# Substitutions at the interface of a minibinder with HsaB

The target is HsaB, the reductase subunit of a flavin-dependent monooxygenase from Hyphomicrobiales, possibly represented by a single domain: MNMQTIDPDRFRSVMGAFPTGVAIVATECDGELFGVTINSLTSVSLEPCLLLFCTNEGSATGAAIRKRGLFSVNILGLHQSALSTRFTGTLKRRFDDLPIAFSADGLPLIQGTAAQLCCRVTTVHKAGDHDIILGEVFSGDEAACSPLVFHRGAFGSFQRA

The starting minibinder has 71 residues: SEERRKELDALFKDFAKTIFELERMAQDDSVGEEEKERAEELMEELEELVFEDMNLDEEDMEMVVSWFINP

Structure prediction before any mutation:
């Protein structure tokens, strides 16, 4: 008897019903800046303060994060949907004209975001065609700005019900 | 049109899968250096085509991005 599975396109469609924020995870590794857009950010634990996110298998940013052991999470504001596009794929000049600050550890912090977190990698798990990266949060900042929301394949805003 | 959007969605799905495979190649230590360089060139060429040369509007660009930021 065959095990029941779900079609990947159907799975993607159903998961679209779950709205998310949008973030850029970023690092510096061997003098080079890396970053990639994700929406898989999850708060995991308070003791210790842990979060996770996922990157595709073979991601250059994922590899750089694993090698460096440190990364930033840059939660995008509503006005920053163009940054989500900019950090999609593998284009190398993504940081060239952005307002970037650097943490004490040299991590790129994208300015104007809704929040910024600095993390150290704790655990990496291979999971299907992605890696799950857990990080312990050791610094965080936030701003008063409306979040960028991703829902059913489209960018949008949060509106209190 | 709905037919045009379905065709673009399928194109962007294939584009994203191709980029993911090329990125995997470029990071694979068992792949020769020449092959890695070619993979990087192809990624750049394809990404320039889609993100710059096709002049996608905002809605089409959202469609492209959706294939890269799943799960």
């Amino acid at each position: 008897m065959n095990m029941q599975t779900i079609d990947p396109d159907r799975f993607r469609s159903v998961m679209g019903a779950f709205p998310t924020g949008v973030a850029i995870v970023a690092t510096e590794c061997d003098g080079e800046l890396f970053g990639v857009t994700i929406n898989s950010l999850t708060s995991v634990s308070l003791e210790p303060c842990l979060l996770l996110f996922c990157t595709n298998e073979g991601s250059a940013t994922g590899a750089a994060i694993r090698k460096r052991g440190l990364f930033s999470v840059n939660i995008l504001g509503l006005h920053q949907s163009a940054l989500s596009t900019r950090f999609t794929g593998t284009l190398k000049r993504r940081f060239d004209d952005l307002p970037i600050a650097f943490s004490a550890d040299g991590l790129p912090l994208i300015q104007g975001t809704a929040a910024q977190l600095c993390c150290r990698v704790t655990t990496v798990h291979k999971a299907g065609d992605h890696d799950i990266i857990l990080g312990e949060v050791f610094s965080g900042d936030e701003a008063a700005c409306s979040p960028l929301v991703f829902h059913r394949g489209a960018f949008g805003s949060f509106q209190r019900a | 049109s709905e037919e045009r959007r379905k065709e673009l969605d399928a194109l962007f799905k294939d584009f994203a899968k191709t980029i993911f495979e090329l990125e995997r190649m470029a990071q694979d230590d068992s792949v020769g250096e020449e092959e890695k360089e070619r993979a990087e060139e192809l990624m750049e060429e394809l990404e320039e085509l889609v993100f710059e040369d096709m002049n996608l509007d905002e809605e089409d660009m959202e469609m492209v991005v959706s294939w890269f930021i799943n799960p």

In the starting complex, binder helix 1 lies against target Asn56 and Gly58 to Ala60, and helix 2 meets the target loop from Gly89 to Leu91. Helix 3 and the tail reach target Arg12, Thr85, Phe150 and Phe155. All structures and effects on binding are computed from a model's assessment of the interface, not measured. Each round modifies the best design so far, called the reference.

## Contacts around target Phe155, Thr85 and Lys92

Round 1 applies A16S, R24A and E62A, and binding is predicted to be maintained. Binder position 16 makes no stable contact in either form, and position 24 only grazes the target. Ala62 loses the hydrogen bond from Glu62 to the backbone of target Phe155 but still rests against that residue and Ala154. The starting design remains the reference.

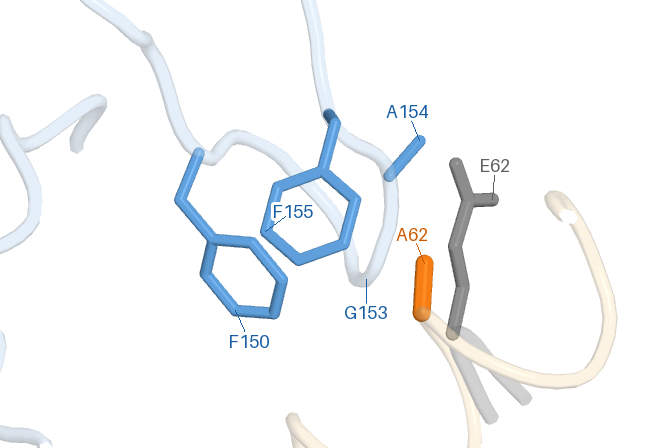
E62A beside target Ala154 and Phe155, with the old side chain gray, the new one orange and target residues blue. Each close-up shows one of several predicted models, with close polar atoms joined by dashes; the description keeps to bonds found in a majority of the models.

In round 2, modelled binding strength for the F51Y variant seems level with the reference. The binder ring stays against target Thr85, and its new hydroxyl hydrogen-bonds to Thr88. The bond brings no evident advantage here, and the substitution is set aside.

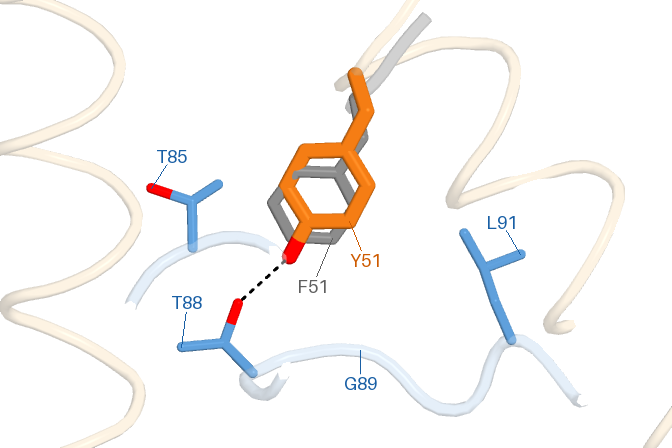
F51Y with target Thr85, Thr88, Gly89 and Leu91.

For E62A alone, in round 3, predicted binding persists essentially unchanged. Packing against target Ala154 and Phe155 again survives the loss of the hydrogen bond, suggesting that the carboxylate is dispensable. The reference keeps Glu62.

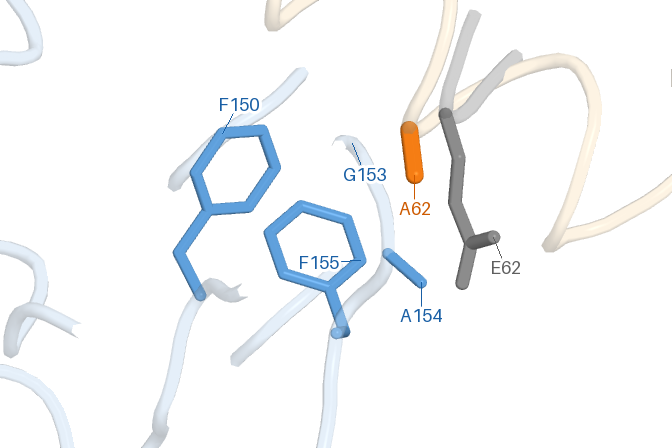
E62A with target Phe150 and Gly153 to Phe155.

With E40D applied in round 4, binding is expected to hold steady. Binder Glu40 only brushes target Lys92, so little seems to be lost when the shorter aspartate makes no lasting contact. The substitution is not retained.

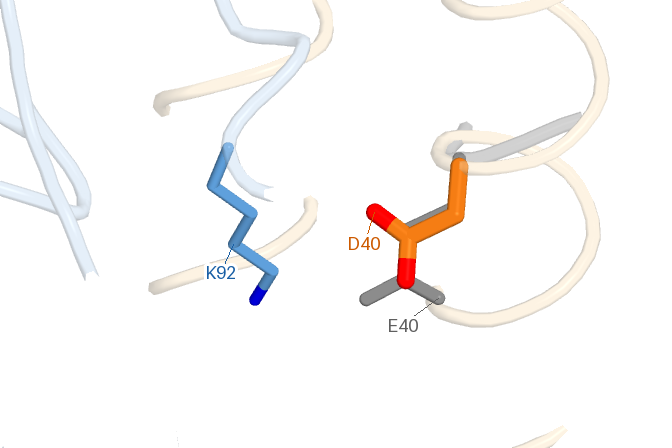
E40D and target Lys92.

## Helix 3 and the surface around target Phe150

Round 5 combines R24A, S66Y and N70M, and computed binding strength is higher than for the reference. Binder Ser66 hydrogen-bonds to target Arg12 and touches Phe150. Tyr66 bonds to Arg12 through its own backbone and lies against Arg12, Phe150 and Gly153. Positions 24 and 70 remain marginal contacts, while binder Glu48 gains a salt bridge with target Arg93. The broader aromatic surface is a plausible cause, but no substitution is tested alone. All three enter the reference.

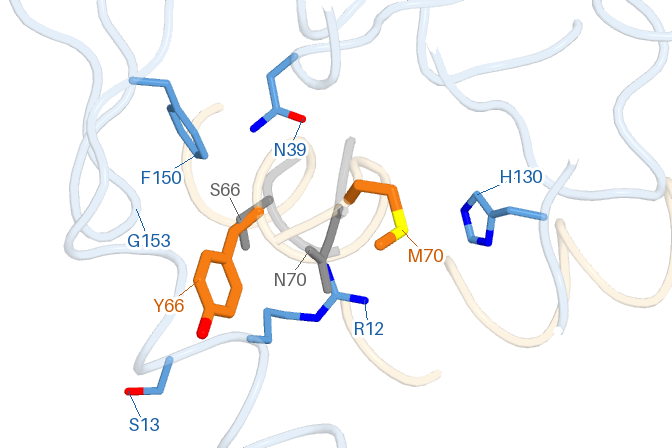
S66Y and N70M with target Arg12, Asn39, His130, Phe150 and Gly153.

For the V65Y variant of round 6, predicted binding deteriorates sharply. Binder Val65 fits among target Ser84, Thr85, Phe150 and Phe155. Tyrosine reaches Val22, Thr37 and Thr88 but leaves Thr85, and binder Glu48, Phe51 and Val64 lose packing contacts. The ring is probably too large to fit without shifting the binder, and Val65 stays.

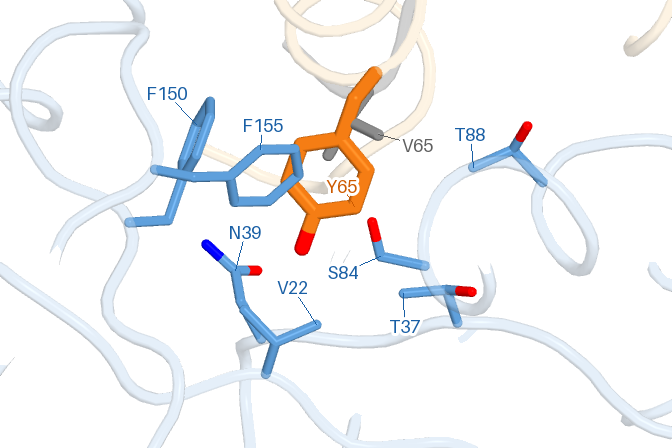
V65Y among target Val22, Thr37, Ser84, Thr88, Phe150 and Phe155.

## Helix 1 at target Ala60

With E23L applied in round 7, binding is predicted to be greatly reduced. Binder Glu23 lies along target Gly58 to Ala60 and hydrogen-bonds to the Ala60 backbone. The leucine side chain cannot form that bond and touches only Gly58, while binder Gln27 loses its contact with Ala60. Glu23 is kept.

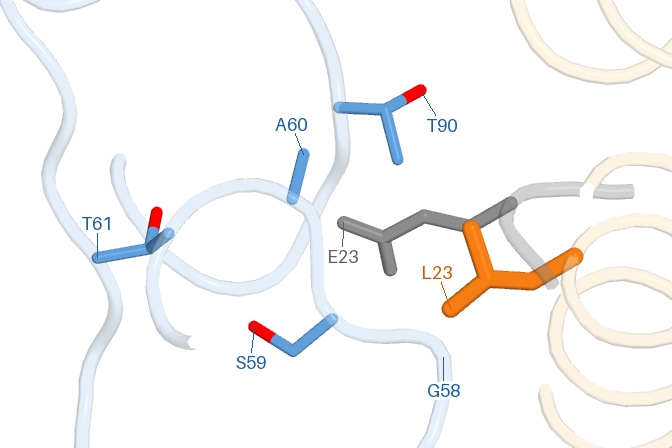
E23L with target Gly58 to Thr61 and Thr90.

In round 8, modelled binding strength for the E23W variant seems far lower than for the reference. Tryptophan covers target Gly58, Ser59 and Thr90, but the Ala60 bond and binder Gln27's contact again disappear. Ala60 lies at the start of a helix, where exposed backbone amides suit a carboxylate, which may explain why neither hydrophobic residue serves. The reference is unchanged.

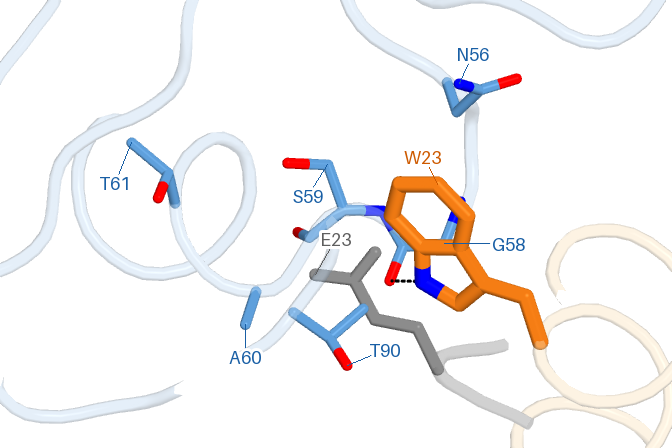
E23W with target Asn56, Gly58 to Thr61 and Thr90.

## Helix 2 along target Thr88 to Leu91

For the round 9 variant, carrying E47W, V65T and F68L, computed binding deteriorates severely. Binder Glu47 hydrogen-bonds to the backbone of target Thr90 and Leu91 and to the Thr90 side chain. Trp47 lies against Arg86, Gly89 and Leu91 without these bonds. Binder Thr65 exchanges much of valine's packing for a hydrogen bond to target Thr85, and Leu68 preserves the contact with target Thr88. The lost glutamate bonds are a likely cause, although the effects cannot be separated. None is carried forward.

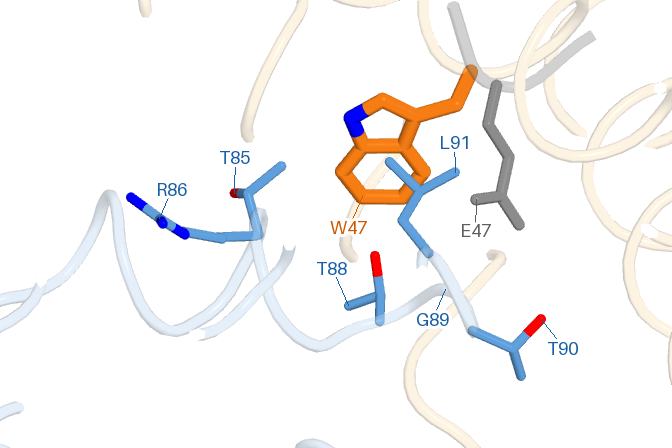
E47W with target Arg86 and Thr88 to Leu91.

With F51Y applied to the current reference in round 10, binding is predicted to be enhanced. Binder Phe51 touches target Thr85 and Gly89, whereas Tyr51 stays against Gly89 and hydrogen-bonds to both its backbone and Thr88. The Gly89 bond is absent in round 2, so the substitutions adopted since may position the hydroxyl more favorably. Tyr51 joins the reference.

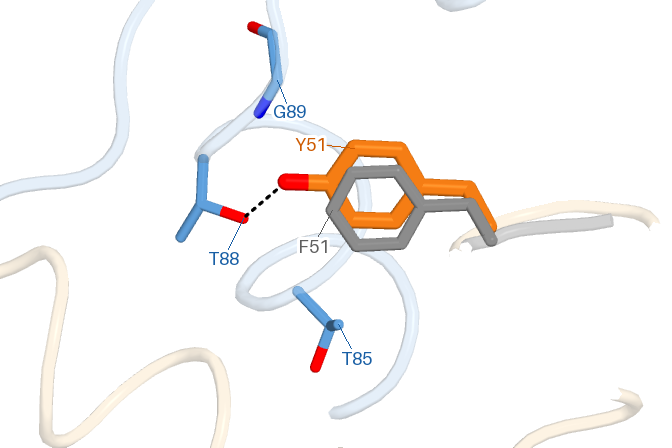
F51Y with target Thr85, Thr88 and Gly89.

Round 11 introduces E47D, Y51E and M61V, and expected binding strength is far below that of the reference. The shorter binder Asp47 bonds to target Thr90 but no longer reaches Leu91. Binder Glu51 finds no stable partner, and Val61 touches target Phe155 instead of Ala82 and Thr85. Salt bridges from binder Glu48 and Glu52 to target Arg93 also vanish. Any of these losses could contribute, and the variant is discarded.

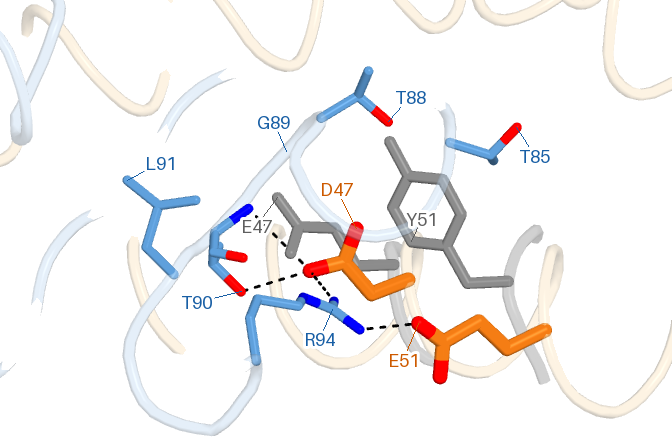
E47D and Y51E with target Thr85, Thr88 to Leu91 and Arg94.

## Helix 1 at target Asn56 and Asp9

For the F20I variant of round 12, predicted binding improves. Both side chains rest against target Asn56, while binder Glu23 trades a contact with target Gly58 for one with Thr90. These contacts do not clearly explain the gain. Ile20 is adopted.

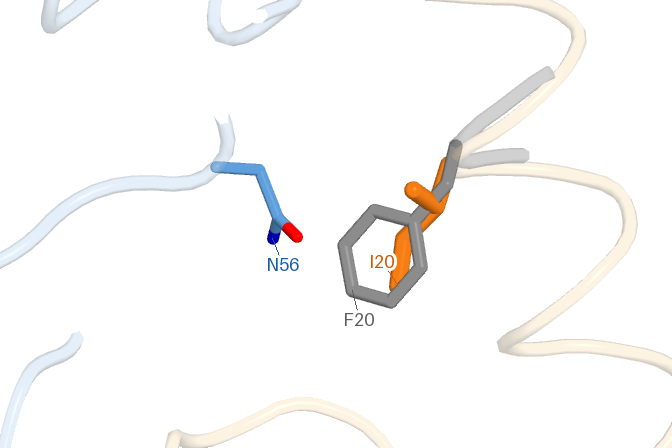
F20I beside target Asn56.

With K13R applied in round 13, modelled binding is maintained. Either cationic side chain forms a salt bridge with target Asp9, consistent with an even exchange. The reference retains Lys13.

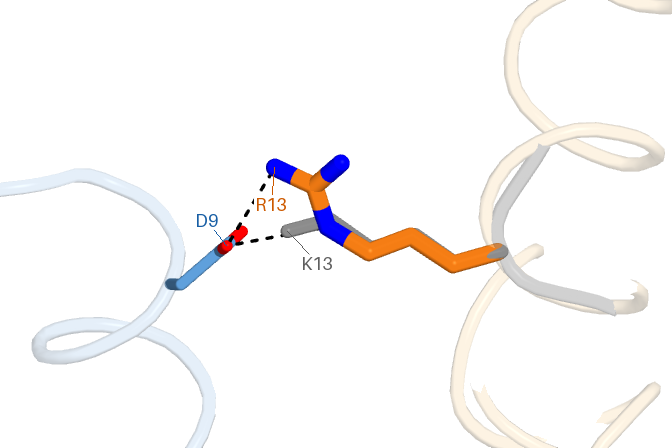
K13R beside target Asp9.

## Packing around target Thr85 and Thr88

In round 14, predicted binding strength for the F68Y variant is lower than for the reference. Binder Phe68 touches target Thr88, and tyrosine adds Val36 and Gly89. However, binder Tyr51 loses its packing and hydrogen bond with Gly89, suggesting that the two tyrosines compete for space. Phe68 stays.

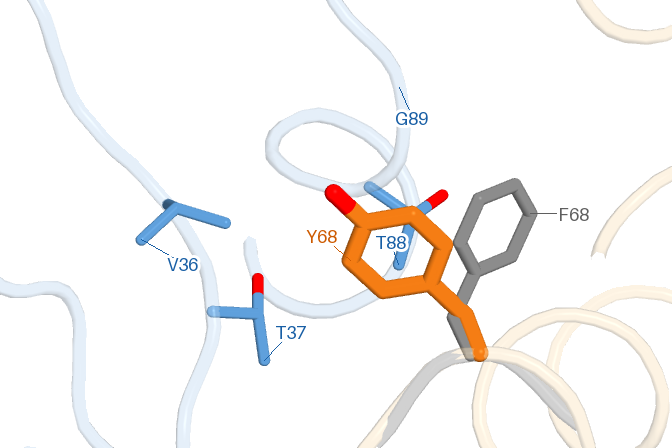
F68Y with target Val36, Thr37, Thr88 and Gly89.

For the M61I variant of round 15, binding is expected to deteriorate. Binder Met61 contacts target Ala82 and Thr85, and its backbone hydrogen-bonds to Thr85. Isoleucine touches Thr85 and Phe155 without that bond. Binder Tyr51 also loses target Gly89, and binder Glu52 its salt bridge to Arg93. A branched side chain may seat the helices less well than flexible methionine, which is kept.

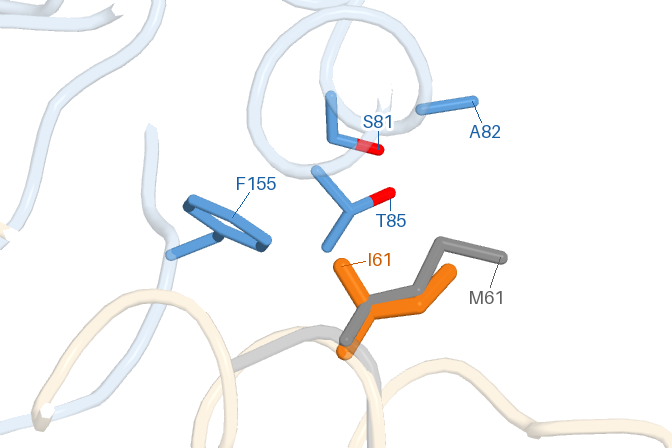
M61I with target Ser81, Ala82, Thr85 and Phe155.

With Y51P applied in round 16, computed binding is strongly reduced. Proline makes none of tyrosine's contacts with target Thr85, Thr88 and Gly89, and neighboring binder Glu52 loses its salt bridge to target Arg93. Lacking a backbone amide hydrogen, proline may also distort helix 2. Tyr51 remains.

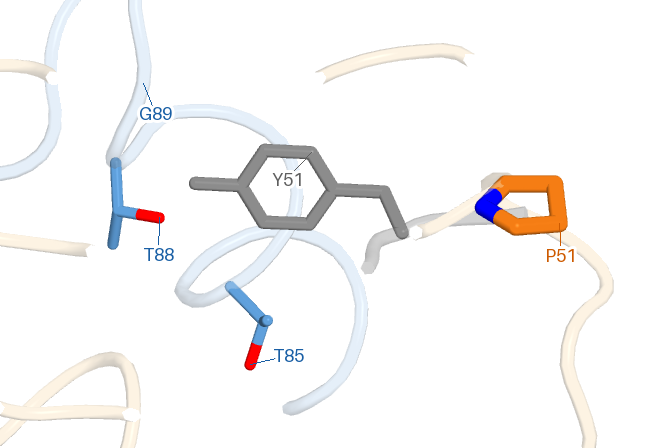
Y51P with target Thr85, Thr88 and Gly89.

## The whole interface

The best design comes from round 12 and carries F20I, R24A, F51Y, S66Y and N70M. It is predicted to bind far better than the starting design, and the model is confident in its interface.

Final sequence: SEERRKELDALFKDFAKTIIELEAMAQDDSVGEEEKERAEELMEELEELVYEDMNLDEEDMEMVVYWFIMP

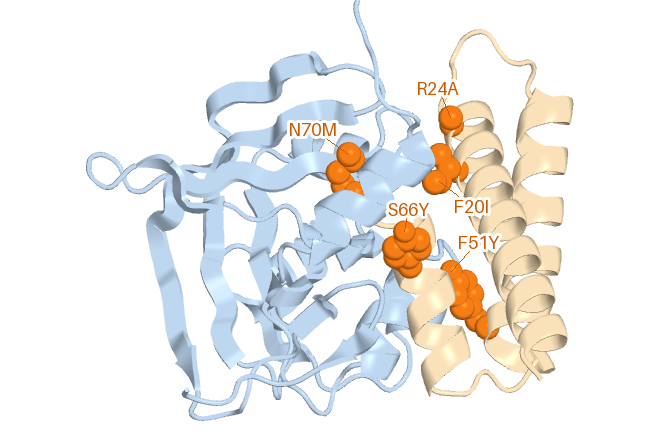
The final complex, with the target pale blue, the binder pale orange and side chains that differ from the start as orange spheres.

The predictions favor a binder that hydrogen-bonds to exposed target backbone, with glutamate at position 23 for Ala60, glutamate at 47 for Thr90 and Leu91, and tyrosine at 51 for Gly89 and the adjacent Thr88 side chain. Tyrosine's advantage depends on the surrounding design. For packing, they favor isoleucine at binder position 20, methionine at 61, compact valine at 65 and phenylalanine at 68. Tyrosine at 66 appears to suit target Arg12 and Phe150, although its support, like that for Glu47, comes only from combined substitutions. Acidic binder residues near target Arg93 accompany the better designs.

Binder position 13 accepts lysine or arginine, and positions 16, 24, 40 and 62 tolerate the changes tried. The predictions disfavor hydrophobic replacements at 23, proline at 51, isoleucine at 61 and tyrosine at 65 or 68, where added contacts come at the expense of existing ones.